# Reading a minibinder's interface with an Achromobacter phosphohydrolase

The binder covers a mostly helical surface of a phosphohydrolase from Achromobacter, where a patch of methionine, valine and leucine is bordered by polar and charged side chains. Every structure and binding outcome here is a computational prediction, and none comes from an assay.

Target sequence, possibly a single domain: MAKAIARTSSRYPFDFANPDPRHVDIVDIALGLSKECRWNGQLPPDEFLSVAQHCVMASQMLPPDLQFEGLLHDGEEAYVRDLASPIKSLIPQYVSLAAGITRAIRIRFDLPLEHHSSEVKDVDRNLQRMEEGAIFGNEPKFELWSPRQAFERFIGRFNELYPAHLERLREQGVRTYHDRLVAHSEAPADLVEVSSIERPPRESFTG

Starting 73-residue minibinder: SERQKTLFALKFAYRMLSNGSSAKHVKRMLESYANEEMPDNEDFKKFISELPDDAEEMKKKIKKRIKKVKRER

Modelled complex:
């Protein structure tokens, strides 16, 4: 068994050692992140804060041109989970695998490959401290989303941000990875429709 | 609630300034958050637009606003 390959909800054969950007699927990411608890799961017994909620909130704290990067800044954790820093320091191969997956996600979604924007890092750090204060301290509480809500809101946020992200790049003359896939007839069938297919029908109440 | 969102955003901004974030970055963050989460809250948007460019003066204004919002329960 060759296998650094994981089962994903999309059924793409995701290879952890050699991730293929064409196999990166936003529904897989949203499902994984919505069930990954922040803080190593060390929240009070009735509380759950998902990585997906964290990412949606981070995107909301950024200017428009950085919101999509913010939404996806922890995308690799859908595949390799969120390990505590002391554990990562003992497992350098984990860091390498996570970096390769991050690169595949960034290629797939036309994000900068070489560095995180300083504004994204700044928001991430400060959001982490606000989470800590709200959950373990005296900072204002905020609503904690169920895994279902986090999934739906992550996908909804992707739907808001991804088309606008592509349009900004095209206006700058950038030939996006997405456009290259479409031009070569390689776009996965579910790239455009992933979010609408997997999102519960909120519009069912429009009857 | 808009009151809770306002308090969260203001405390987040105060913490960013306390940790050395630039006033420009914090103002951009507040503008983006208000436009997305409270698009009809013109009082809050006006407060943001009137924030000074100096980080220490911005911190003072934000702290005062936090106290005001808490007292208006």
């Amino acid at each position: 068994m060759a296998k650094a390959i994981a089962r994903t909800s999309s059924r793409y054969p995701f290879d952890f050692a050699n991730p293929d950007p064409r196999h990166v699927d936003i529904v897989d990411i949203a499902l994984g992140l919505s069930k990954e608890c922040r803080w190593n799961g060390q929240l009070p017994p009735d509380e759950f804060l998902s990585v997906a909620q964290h990412c949606v909130m981070a995107s909301q704290m950024l200017p428009p041109d950085l919101q999509f990067e913010g939404l996806l800044h922890d995308g690799e954790e859908a595949y390799v989970r969120d390990l505590a820093s002391p554990i990562k320091s003992l497992i350098p191969q984990y860091v390498s695998l996570a970096a390769g997956i991050t690169r595949a996600i960034r290629i797939r979604f036309d994000l900068p490959l070489e560095h995180h924007s300083s504004e994204v890092k700044d928001v991430d750090r400060n959001l982490q401290r606000m989470e800590e204060g709200a959950i373990f301290g005296n900072e204002p509480k905020f609503e904690l989303w169920s895994p279902r809500q986090a999934f739906e809101r992550f996908i909804g946020r992707f739907n808001e941000l991804y088309p606008a992200h592509l349009e900004r790049l095209r206006e700058q003359g950038v030939r996006t990875y997405h456009d290259r896939l479409v031009a070569h007839s390689e776009a996965p069938a579910d790239l455009v429709e992933v979010s609408s297919i997997e999102r519960p029908p909120r519009e069912s109440f429009t009857g | 609630s808009e009151r809770q969102k306002t308090l969260f955003a203001l405390k987040f901004a105060y913490r960013m300034l306390s940790n050395g974030s630039s006033a420009k970055h914090v103002k951009r963050m507040l503008e983006s958050y208000a436009n997305e989460e409270m698009p009809d809250n013109e009082d809050f948007k006006k407060f943001i637009s009137e924030l000074p460019d100096d980080a220490e003066e911005m911190k003072k204004k934000i702290k005062k606003r936090i106290k005001k919002v808490k007292r208006e329960r």

The binder's first helix lays Phe8 and Phe12 against target Met61 and Met130, while its second runs past target Glu119, Pro63 and Gln60. All mutations are in the binder, each made on the running best.

## 1. Lysine in place of Arg15

With this mutation, the complex is predicted to form far more readily. Like arginine, this first-helix lysine rests against target Arg129 and Met130 and forms a salt bridge with Glu139. Elsewhere, binder Arg28 loses its bridge to target Asp65 and settles against Glu119. The slimmer cation may fit better, though the contacts hardly explain so large a gain. Lys15 is carried forward.

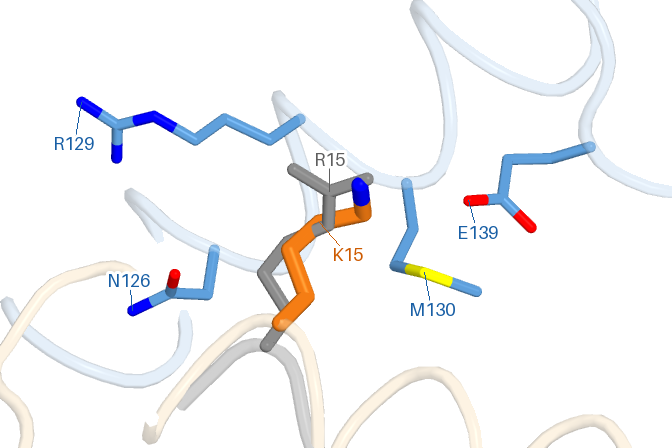
Lysine (orange) in place of Arg15 (gray), with target Asn126, Arg129, Met130 and Glu139 (blue). Dashes in these pictures mark polar contacts in a single prediction; a bond that most other predictions lack is treated as absent in the text.

## 2. Arginine in place of Lys68

Judged against the running best, this variant's predicted hold is about the same. Neither side chain makes lasting contact with the target from this fourth-helix position, which probably explains the indifference. Lys68 stays.

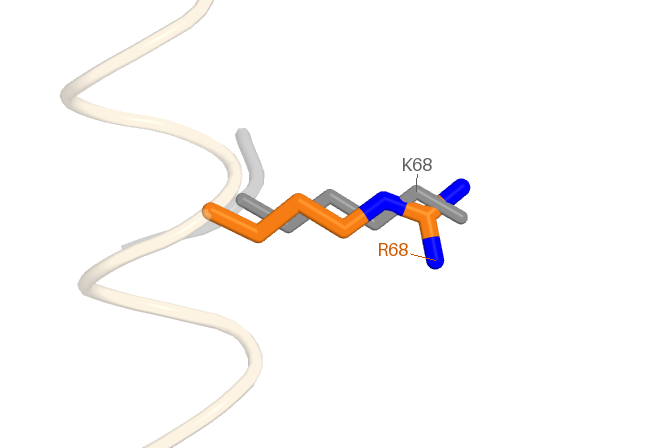
Arginine in place of Lys68, with no target residue near enough to draw.

## 3. Tyrosine in place of Phe12

Predicted affinity goes down sharply. Phe12 nestles among target Met61, Val123, Asn126, Leu127 and Met130, whereas the tyrosine variant cannot be placed reliably. Burying a hydroxyl costs energy unless it finds a hydrogen-bond partner, and this largely oily patch may offer none within reach. Phe12 stays.

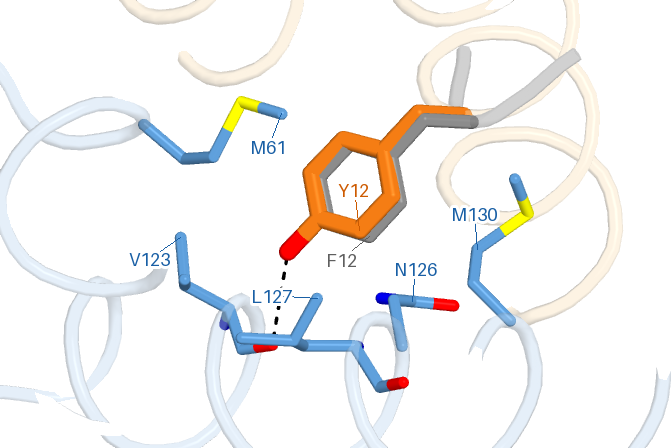
Tyrosine in place of Phe12, with target Met61, Val123, Asn126, Leu127 and Met130.

## 4. Tyrosine in place of Phe8, arginine in place of Tyr33

The modelled complex forms far less readily. Both original rings lean on target Met61, one from each helix, and Phe8 also touches target Met130. The variant has no dependable bound arrangement and is dropped. Added polarity around these methionines is a plausible cause, but either mutation could be responsible.

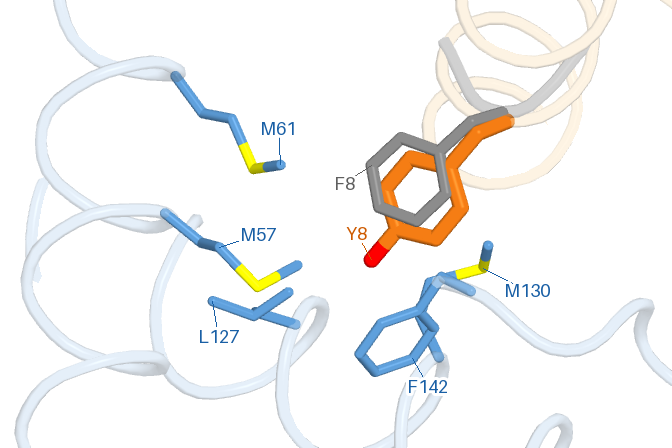
Tyrosine in place of Phe8, overlaid on the earlier pose, with target Met57, Met61, Leu127, Met130 and Phe142.

## 5. Glycine in place of Phe12, tyrosine in place of His25

The computed hold is far looser than that of the running best, which stands. Glycine removes the ring from the hydrophobic patch and tends to destabilize helices. On the second helix, His25 had touched target Glu119 and hydrogen-bonded to Asp122. The variant's placement is too uncertain to say what tyrosine does there.

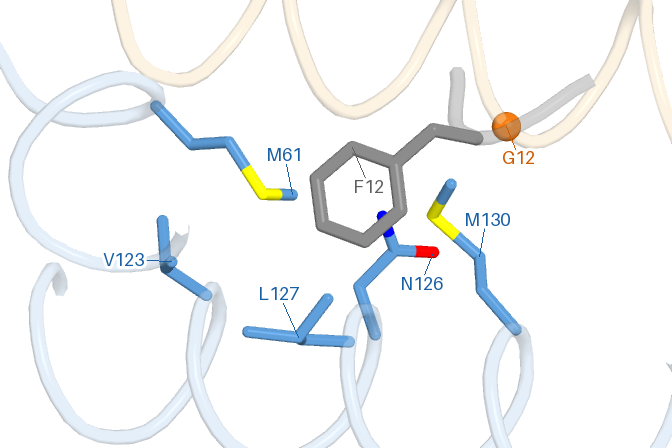
Glycine in place of Phe12, with target Met61, Val123, Asn126, Leu127 and Met130.

## 6. Aspartate in place of Glu36

Expected affinity falls steeply, and no credible pose emerges. From the second helix, Glu36 hydrogen-bonds to target Gln67 and pairs with Arg157, close to the target's like-charged Glu160. Aspartate, one carbon shorter, may miss those partners while still suffering the repulsion. It is not kept.

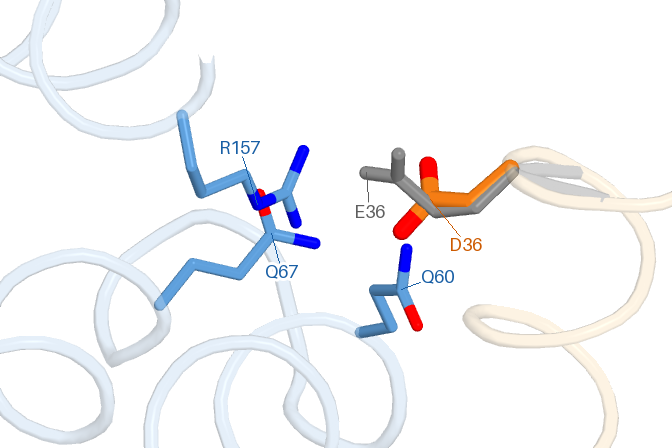
Aspartate in place of Glu36, overlaid on the earlier pose, with target Gln60, Gln67 and Arg157.

## 7. Glycine in place of Phe12, tyrosine in place of Ser21

The complex is predicted to form far less readily, with no well-defined geometry. Ser21, in the loop between the two helices, hydrogen-bonds to target Asp122 and Asn126, where tyrosine may be too bulky. Losing the Phe12 ring could also account for the result alone. Neither mutation is kept.

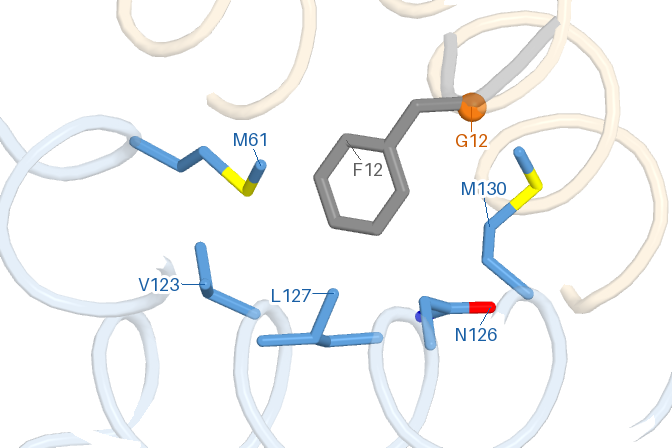
Glycine in place of Phe12, overlaid on the earlier pose, with target Met61, Val123, Asn126, Leu127 and Met130.

## 8. Phenylalanine in place of His25, methionine in place of Arg28

Against the running best, the modelled hold is much looser. Both new second-helix residues touch target Pro63, and Phe25 also meets target Glu119 and Val123. However, the histidine's hydrogen bond to target Asp122 and the arginine's salt bridge to Glu119 vanish. Nonpolar contact seems a poor substitute along this acidic edge, and the pair is discarded.

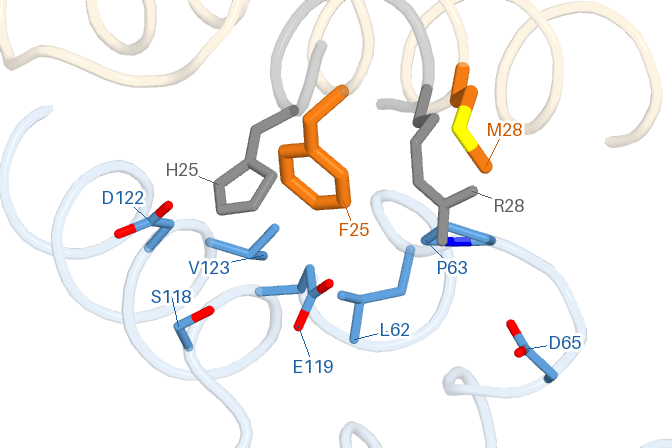
Phenylalanine and methionine in place of His25 and Arg28, with target Leu62, Pro63, Asp65, Ser118, Glu119, Asp122 and Val123.

## 9. Histidine in place of Arg28

Computed affinity drops a long way, leaving the binder's position unresolved. Arg28 lies against target Pro63 and bridges to Glu119. Histidine is shorter and mostly neutral, so, like methionine, it probably cannot supply that charge pairing. Arg28 stays.

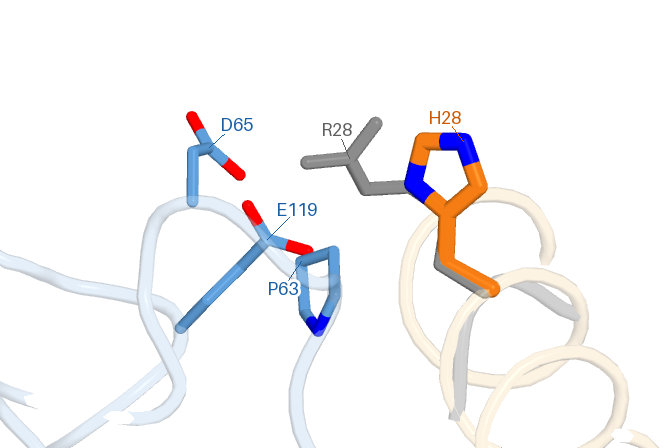
Histidine in place of Arg28, overlaid on the earlier pose, with target Pro63, Asp65 and Glu119.

## 10. Alanine in place of Ser32, asparagine in place of Glu36

Upon these second-helix mutations, the predicted complex forms more readily. Ala32 keeps serine's contact with target Met61 and Leu62 but loses its hydrogen bonds to Gln67 and the backbone of Gln60 and Leu62. Asn36 rests on target Gln60, giving up glutamate's links to Gln67 and Arg157.

Alanine favors helices, and a neutral amide avoids repulsion from target Glu160. Either effect might outweigh the lost bonds. Both mutations are carried forward.

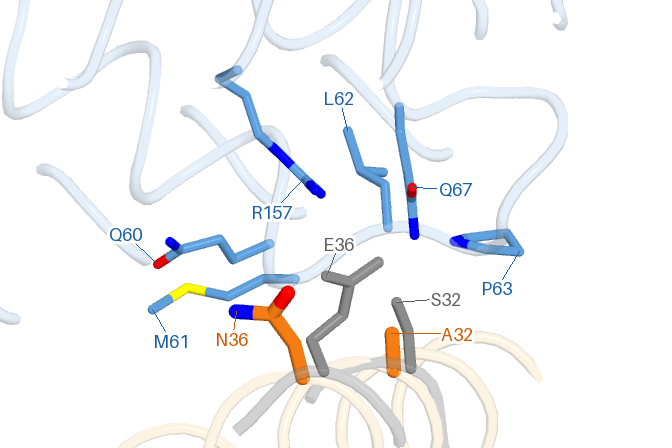
Alanine and asparagine in place of Ser32 and Glu36, with target Gln60, Met61, Leu62, Pro63, Gln67 and Arg157.

## 11. Arginine in place of Met29

This variant's expected hold is far looser, and it finds no convincing seat on the target. Met29, on the second helix, lies against target Met61, so arginine probably forces a charge into a nonpolar contact. Met29 stays.

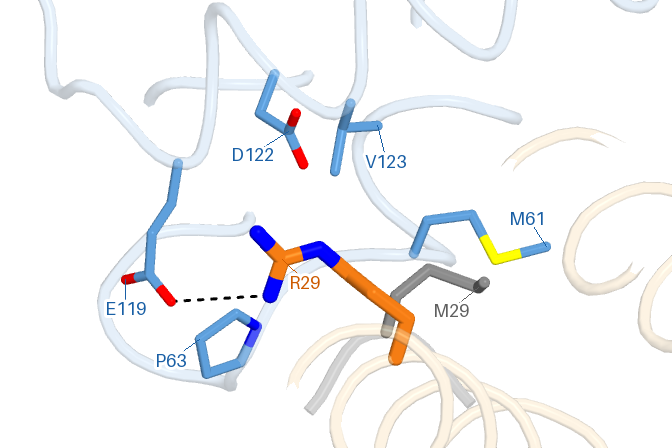
Arginine in place of Met29, with target Met61, Pro63, Glu119, Asp122 and Val123.

## 12. Valine in place of Phe12, serine in place of Met29

Predicted affinity goes down greatly. Val12 still reaches target Met61 and Met130 but loses Asn126 and Leu127. Ser29 keeps contact with target Met61 and adds a hydrogen bond to its backbone, while binder Phe8 picks up target Leu127. Even so, the smaller side chains probably leave the patch underfilled. Neither is kept.

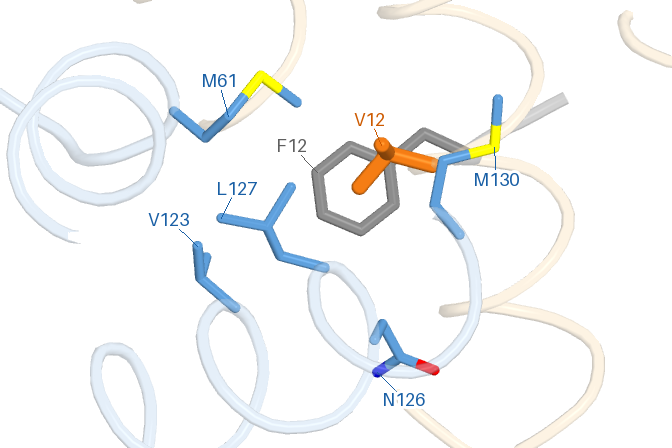
Valine in place of Phe12, with target Met61, Val123, Asn126, Leu127 and Met130.

## 13. Aspartate in place of Ser21

The modelled complex forms less readily. Aspartate gains a salt bridge to target Arg125 and a hydrogen bond to Asn126, but serine's hydrogen bond to target Asp122 gives way to a close approach of two negative charges. That repulsion apparently outweighs the gains, so the loop keeps Ser21.

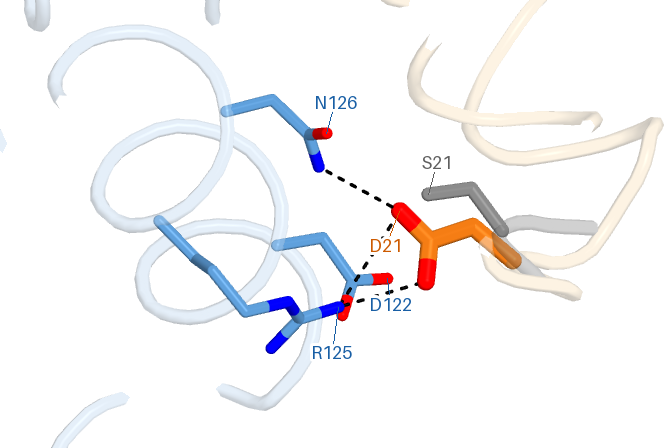
Aspartate in place of Ser21, with target Asp122, Arg125 and Asn126.

## 14. Serine in place of Asn19, glutamine in place of Asn36

Judged against the running best, the predicted hold is looser. On the first helix, Ser19 preserves the hydrogen bond to target Asn126 but loses contact with Arg129. Gln36 trades contact with target Gln60 for hydrogen bonds to Gln67 and Arg157. Meanwhile, binder Lys15 and His25 let go of target Arg129 and Asp122, respectively. These scattered losses may exceed the gains, though neither mutation can be singled out. Both are dropped.

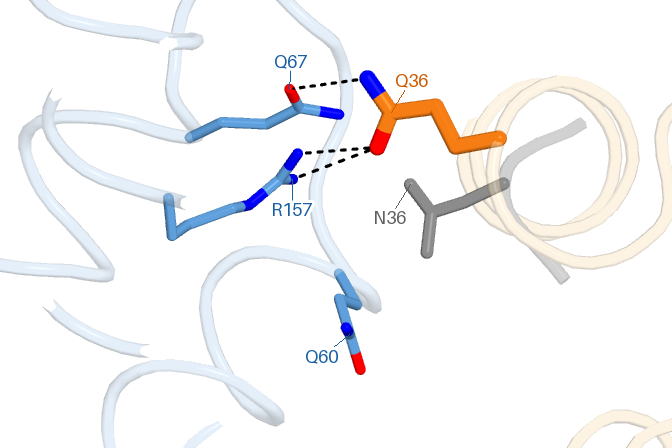
Glutamine in place of Asn36, with target Gln60, Gln67 and Arg157.

## 15. Aspartate in place of Phe12, asparagine in place of Met16

Computed affinity plunges, and no trustworthy pose remains. Aspartate would put a charge where the ring meets target Met61, Leu127 and Met130, which is probably costly. One turn along the helix, asparagine may also forfeit methionine's contact with target Asn126. The running best stands.

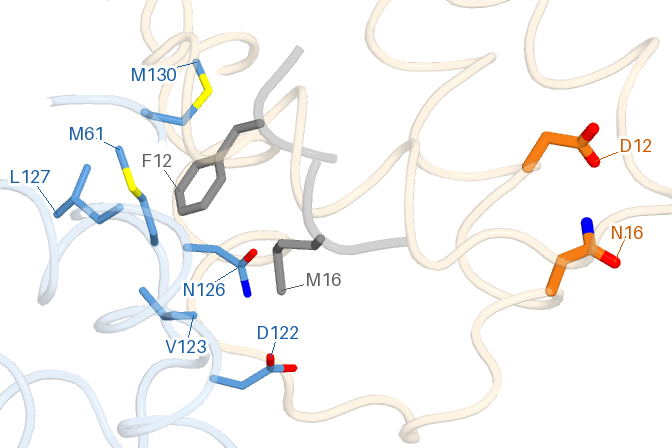
Aspartate and asparagine in place of Phe12 and Met16, overlaid on the earlier pose, with target Met61, Asp122, Val123, Asn126, Leu127 and Met130.

## 16. Arginine in place of His25, isoleucine in place of Glu37

The complex is predicted to form more readily. Arg25 turns histidine's hydrogen bond with target Asp122 into a salt bridge, stays against Glu119 and adds a hydrogen bond to Ser118. Farther along the second helix, Ile37 lies against target Gln60, to which glutamate had hydrogen-bonded. A cation plausibly suits the acidic edge, but its contribution cannot be separated from isoleucine's. Both are kept.

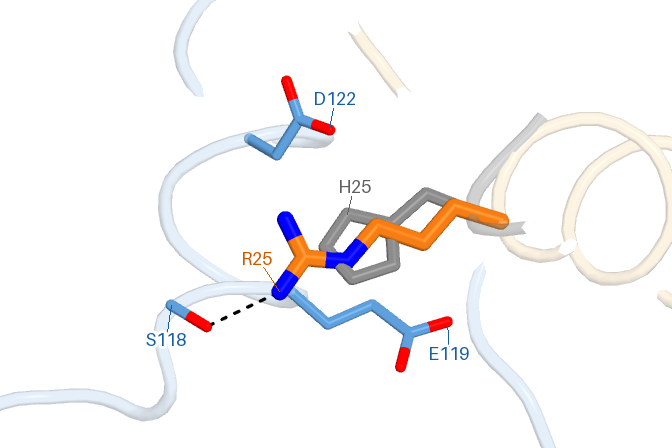
Arginine in place of His25, with target Ser118, Glu119 and Asp122.

## What this target wants from a binder

The best design overall is variant 16, which carries Lys15, Arg25, Ala32, Asn36 and Ile37. It is predicted to bind far better than the start, through a confidently modelled interface.

Final sequence: SERQKTLFALKFAYKMLSNGSSAKRVKRMLEAYANNIMPDNEDFKKFISELPDDAEEMKKKIKKRIKKVKRER

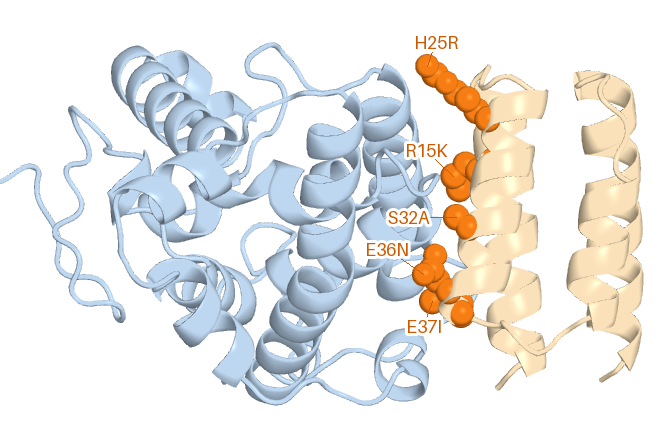
The final complex, with the target pale blue, the binder pale orange and side chains that differ from the start as orange spheres.

The predictions favor a well-filled hydrophobic center, with binder Phe8, Phe12, Met29 and Tyr33 gathered around target Met61. At the border they favor positive side chains facing target acids: Lys15 for Glu139, Arg25 for Asp122 and Arg28 for Glu119. Neutral polar residues at binder positions 19 and 21 supply hydrogen bonds to target Asn126 and Asp122. Near target Gln60 and Leu62, the preferred set is uncharged, with small Ala32, amide Asn36 and nonpolar Ile37, although none of these was tried alone.

The predictions argue against shrinking the central side chains or making them more polar, even by one hydroxyl on Phe12. They also disfavor removing the charge at binder position 28 and placing aspartate at 21 or 36. A new hydrogen bond or salt bridge is not enough to improve predicted binding, and has to be weighed against lost packing and nearby like charges.